Our starting design is an 83-residue minibinder set against a bacterial Mut7-C RNAse domain-containing protein.

Target sequence: MGDIKFIADIMVGRLARYLRMAGMDVSYNNHYDDAHIIETAKAESRIVLTRDALMLERRDCKNNTVKYLFIKSSKLCEQLKQVKNELGLKLEPNLIRCIECNAYLENVAKSTLEDKVPPYVYRTQKFFMYCTVCKKYYWRGTHYSNIQKYFDKIRKEQNL

Starting binder: MSRNRKLLALMQDLFDEYLYVFSEEERRLFEEIKRAVANMSTDEVERELERVRRRYARDGRSVTVVDIMFDALDFYREFYENQ

Predicted complex (target, then binder):
Amino acid sequence: MGDIKFIADIMVGRLARYLRMAGMDVSYNNHYDDAHIIETAKAESRIVLTRDALMLERRDCKNNTVKYLFIKSSKLCEQLKQVKNELGLKLEPNLIRCIECNAYLENVAKSTLEDKVPPYVYRTQKFFMYCTVCKKYYWRGTHYSNIQKYFDKIRKEQNL
Amino acid sequence: MSRNRKLLALMQDLFDEYLYVFSEEERRLFEEIKRAVANMSTDEVERELERVRRRYARDGRSVTVVDIMFDALDFYREFYENQ
């Protein structure tokens, strides 16, 4: 498979976060302009995820120097289906990347965290990850479970 | 009459049990948006969240709280509204 890498424009920020939840390397920042996106895609061999048709008129997109996927729908579920189907990806959440900054998360021993996370979380969760860039502790709570159900539903609907 | 009690409850659940702990600023934003959309239809909620997200993204501010509320809306539509 090799590691597919993405860069996303501002219009698909939620898509970028969900792909990160599935472990994908997605460059995304609210401040990226089109030139930065194209230059980064070239330099790092990233597929551009965009809903901006004007970006696709740039020379590097027209001559296939930069690979891209034009995201057709404004709805997240349709965006995930499109990415999954067009690139043949198996999208399942795995919490190995920070959804805020794209860095790999580090596994952290629960025994070091008693006063670092809310008491309810400490009592109920067994596995923790940490982003050294954002200084945030992650766990697989209720939100993670709902995301997993969401990915499962998308997978079932795509079996047509 | 607000028809969004289940949606608002889901927003609260996802905020309270998110993947990490939110800051005080993020909590204030969550409460502000929750109040603003309390009596909106789901389509109106979606448009309001889009508006807030664009403003915060333009200003370089974190959009995570807004994205959680979008998650709640998507989950609500997929799991509750169309049963």

The binder's loop at residues 17 to 21 lies along the target, forming backbone hydrogen bonds with target W139 and H143. Its fourth helix offers aspartates to target R14 and R17, and phenylalanines to the target helix around Y150. All structures and binding outcomes here are computed, with no experiment behind them. Each trial is compared with the best design so far, which we call the reference.

Binder R61, in a loop, has a backbone hydrogen bond with target N30. If R61D were the only difference from the reference, would binding remain the same? Yes, it is predicted to stay about the same, and the reference stands. The hydrogen bond survives, probably because a backbone contact can tolerate a reversal of side-chain charge.

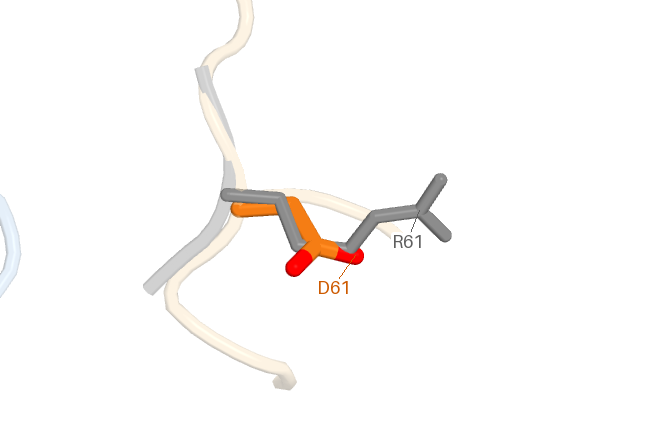
R61D, with the old side chain gray and the new one orange; target residues, blue in these close-ups, are too distant to appear here. Here and below, any dashes link polar atoms that lie close in one sampled model; only those that persist from model to model count as bonds in the text.

Binder D71, on helix 4, forms a salt bridge with target R14, hydrogen-bonds to target Y18 and H143, and rests against that tyrosine. What does D71M do to affinity? It reduces the predicted affinity. Methionine touches target Y18 and H143 but makes none of the polar bonds, and packing alone seems a poor replacement.

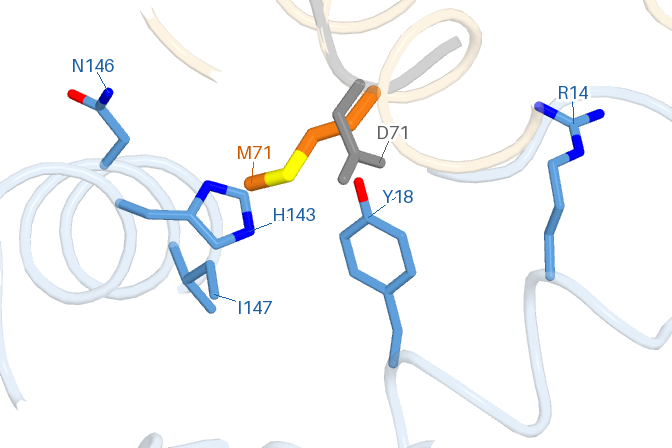
D71M among target R14, Y18, H143, N146 and I147.

What's the verdict on D71I, which puts a branched hydrocarbon in place of that same bonded aspartate? Unfavorable: predicted binding is far weaker. The binder cannot be placed reliably, so we have no new contacts to read, though isoleucine could supply neither the charge nor the side-chain hydrogen bonds.

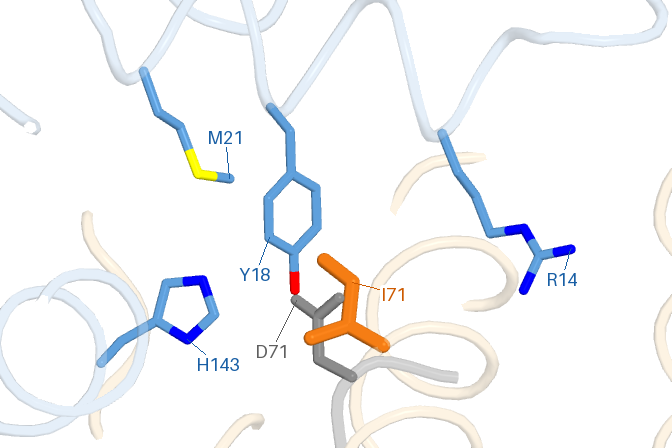
D71I with target R14, Y18, M21 and H143.

Binder L14, on helix 1, touches target H143, while binder D74, on helix 4, pairs with target R14 and lies against Y150. Is L14Y/D74R a neutral change? No, it is predicted to be detrimental, and no trustworthy arrangement of the complex emerges. An arginine facing target R14 may be repelled, but we cannot separate its effect from the tyrosine's.

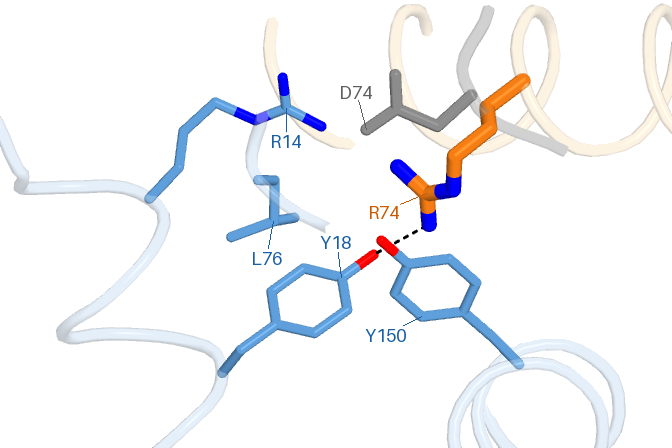
D74R with target R14, Y18, L76 and Y150.

Return to binder D71 and its bonds to target R14, Y18 and H143. Would D71Q make binding worse or better? Far worse, by prediction, with the binder's placement again uncertain. Glutamine can form hydrogen bonds but is longer and uncharged. Together with methionine and isoleucine, it suggests that this site depends on aspartate's charge, its short reach, or both.

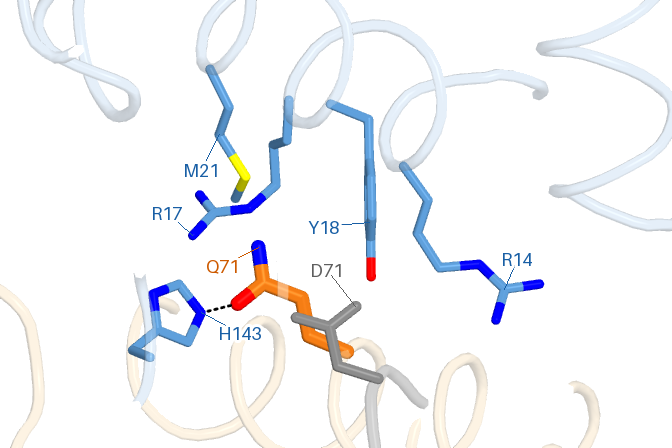
D71Q with target R14, R17, Y18, M21 and H143.

Binder I68, on helix 4, has no lasting contact with the target. Would you classify I68L as affinity-enhancing, affinity-reducing or neutral? It is predicted to be strongly enhancing, and this variant becomes the reference. Leucine has no lasting contact either, but elsewhere binder L14 now meets target T142, binder E17 hydrogen-bonds to that threonine's backbone, and binder Y20 reaches target I99. Leucine generally suits a helix better than isoleucine and may help the binder settle, although its own contacts do not explain the gain.

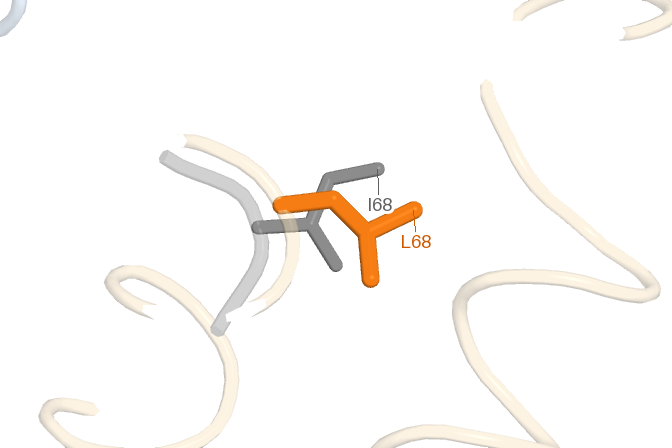
I68L, with no target residue near enough to be drawn.

In this reference, binder T64 on helix 4 leans on target R17 and hydrogen-bonds to target E100. With T64S as the only difference, would binding remain the same? No, it is predicted to increase, and we carry S64 forward. Serine keeps the hydrogen bond and gives up the R17 contact, while binder L19 gains one with target I147. Perhaps the hydroxyl does the useful work, and fits more easily without a neighboring methyl group.

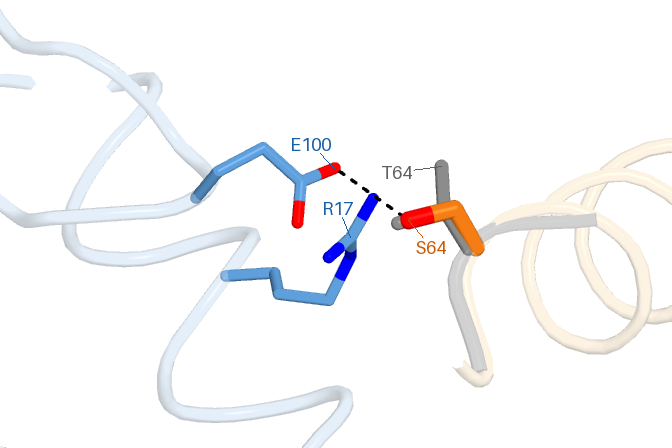
T64S beside target R17 and E100.

Binder A57, on helix 3, only grazes target I10, N30 and H31. What does A57R do to affinity? It leaves the predicted affinity about where it is, so alanine stays. Arginine lies against target I10 and hydrogen-bonds to its backbone, but the cost of ordering a long, flexible side chain may cancel the benefit.

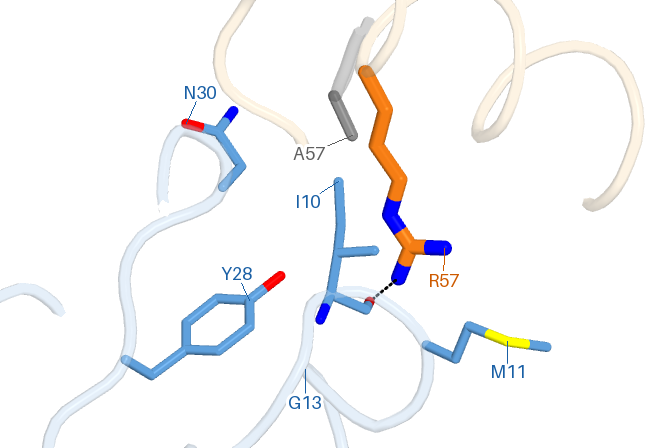
A57R with target I10, M11, G13, Y28 and N30.

Binder F75, on helix 4, nestles against target N146, I147 and Y150. What's the verdict on F75Y? Unfavorable, with much weaker computed binding. Tyrosine gains a hydrogen bond to target Y18 but loses contact with I147, and binder E78 and F79 lose their packing against target Y150 and K149, respectively. The added hydroxyl probably unsettles a close fit by more than a hydrogen bond can repay.

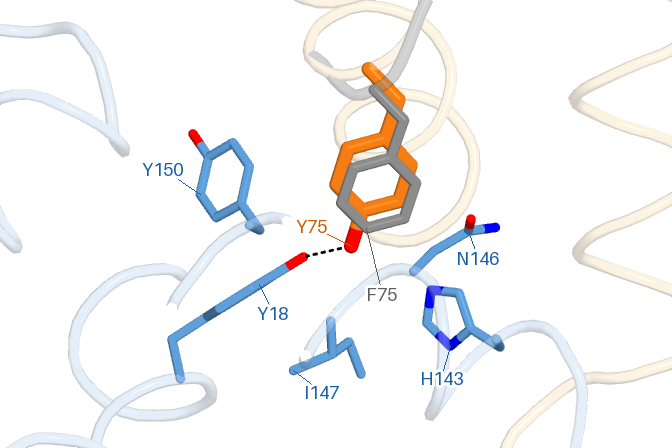
F75Y among target Y18, H143, N146, I147 and Y150.

Binder D74 still holds its salt bridge to target R14. Is D74G neutral as far as binding goes? No, the prediction is that it hurts. Glycine keeps no regular contact with the target. The missing charge pair is a likely cause, consistent with the earlier trial containing D74R, and glycine may also loosen the helix.

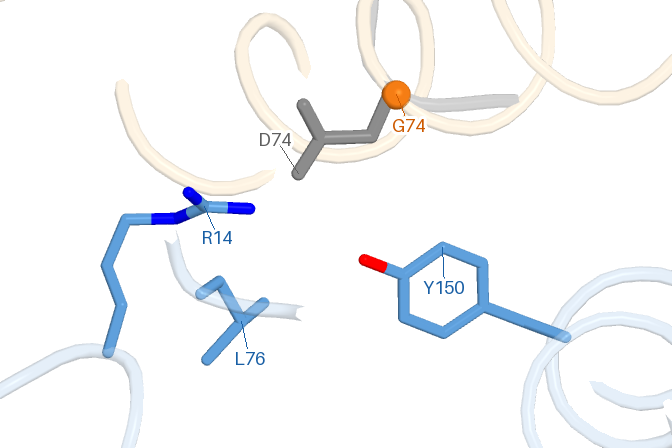
D74G with target R14, L76 and Y150.

On helix 4, binder S64 hydrogen-bonds to target E100, and binder Y80 to target N146 and K149. Would S64M/Y80F make binding worse or better? It is expected to be far worse. Methionine spreads across target R17, I99 and E100 without the hydrogen bond, and phenylalanine has no persistent partner on the target. Each mutation removes a bonding hydroxyl, so either or both could be responsible.

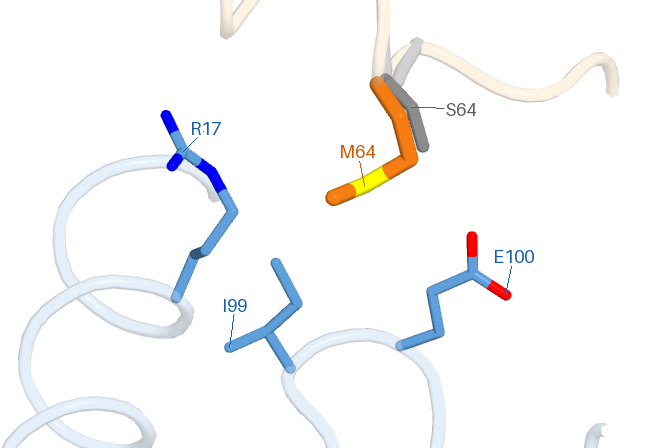
S64M beside target R17, I99 and E100.

In the binder's loop, Y20 hydrogen-bonds to target E100 and packs against I99, E100, K136 and Y138, while binder V21 touches target P118 and W139. How would you classify Y20L/V21I: enhancing, reducing or neutral? It greatly reduces modelled affinity. Isoleucine keeps valine's partners, whereas leucine retains only target K136 and Y138. That points toward the lost tyrosine, though neither mutation is tested alone.

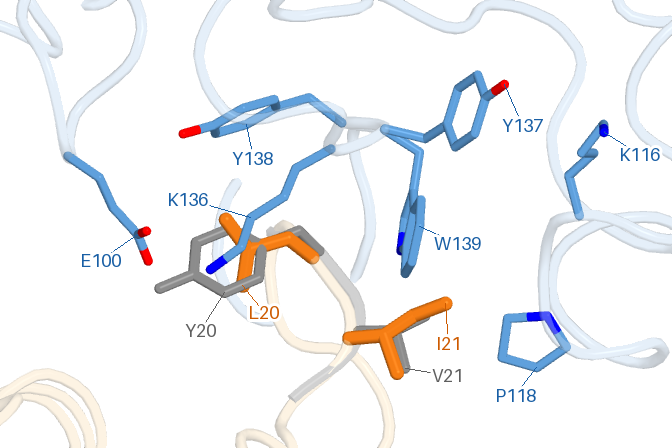
Y20L/V21I with target E100, P118, K136, Y138 and W139.

Binder D59, on helix 3, makes no sustained target contact, and binder F70, on helix 4, rests on target R14. If D59A/F70Y were the only difference, would binding remain the same? Yes, the prediction is about the same, and we keep the reference. Alanine is likewise uninvolved and tyrosine still rests on R14, so the target probably meets much the same surface.

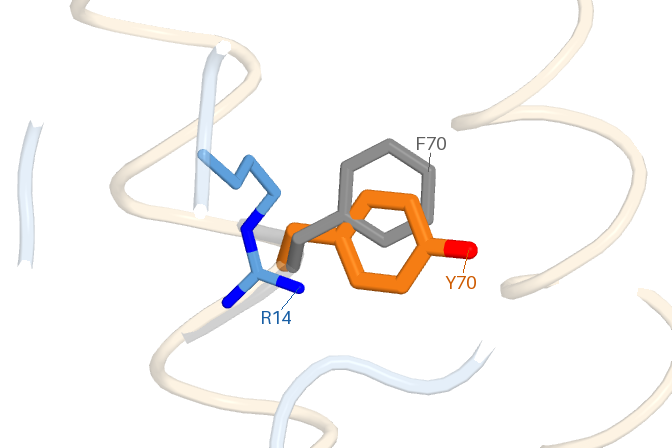
F70Y beside target R14.

Binder D13, on helix 1, has no stable hold on the target, and binder F70 again starts out against target R14. What does D13E/F70L do to affinity? It raises the predicted affinity, and both mutations enter the reference. Glutamate reaches target T142 and leucine keeps the R14 contact, although binder E17 loses its bond to the T142 backbone and binder L19 leaves target I147. Glutamate's extra length or leucine's fit could help, but the credit belongs to the pair.

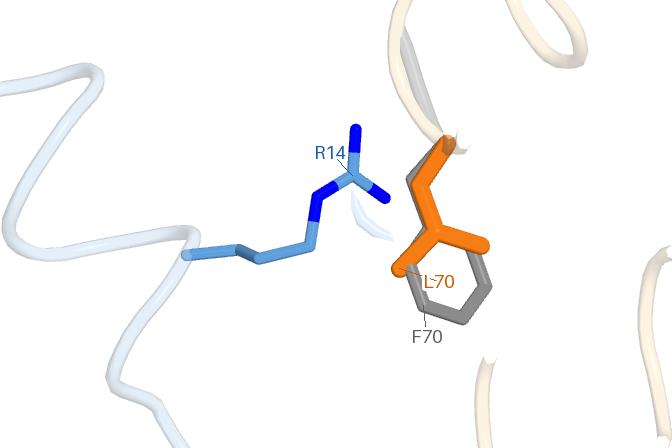
F70L beside target R14.

Binder L14 now sits against target T142 and H143. What's the verdict on L14H? Unfavorable: weaker predicted binding, so leucine stays. Histidine keeps the H143 contact and hydrogen-bonds to target N146, but leaves T142. Meanwhile binder Y80 loses its own bond to N146, and binder F75 comes away from target I147 and Y150. The new bond seems to come at the expense of helix 4's fit.

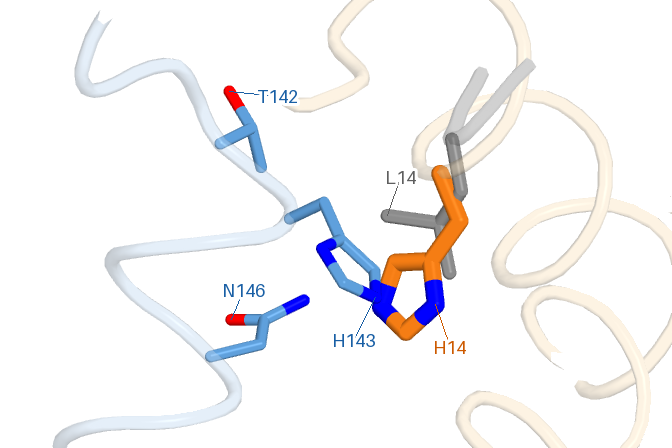
L14H with target T142, H143 and N146.

The best design overall is therefore D13E/T64S/I68L/F70L, which has a confidently modelled interface and is predicted to bind far better than the start.

Final binder: MSRNRKLLALMQELFDEYLYVFSEEERRLFEEIKRAVANMSTDEVERELERVRRRYARDGRSVSVVDLMLDALDFYREFYENQ

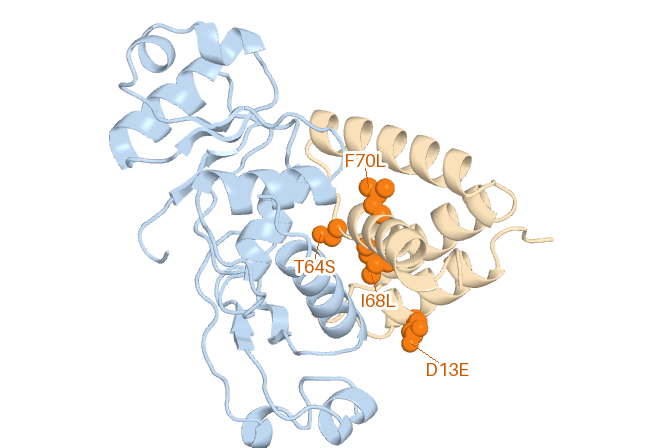
The final complex, with the target pale blue, the binder pale orange and the side chains that differ from the start as orange spheres.

So what does this target want from a binder? The predictions favor acidic side chains facing its arginines: above all binder D71, which ties together target R14, Y18 and H143, supported by binder D74. Binder D67 pairs with target R17, though no trial tests it. They also favor phenylalanine at binder position 75, against target I147 and Y150, and leucine at position 14, against target T142 and H143. The binder's loop keeps its backbone bonds to target W139 and H143, and paired mutations suggest preserving the hydroxyls of binder Y20 and S64 for target E100, and of binder Y80 for target N146.

Around these anchors, the predictions favor modest changes of shape in the binder: leucine at 68, serine at 64, and glutamate at 13 together with leucine at 70. Positions 57 and 61 tolerate the mutations tried, without benefit. What they disfavor is removing the negative charges near target R14, or adding polar groups at binder positions 14 and 75, where a new hydrogen bond comes with a loss of existing packing.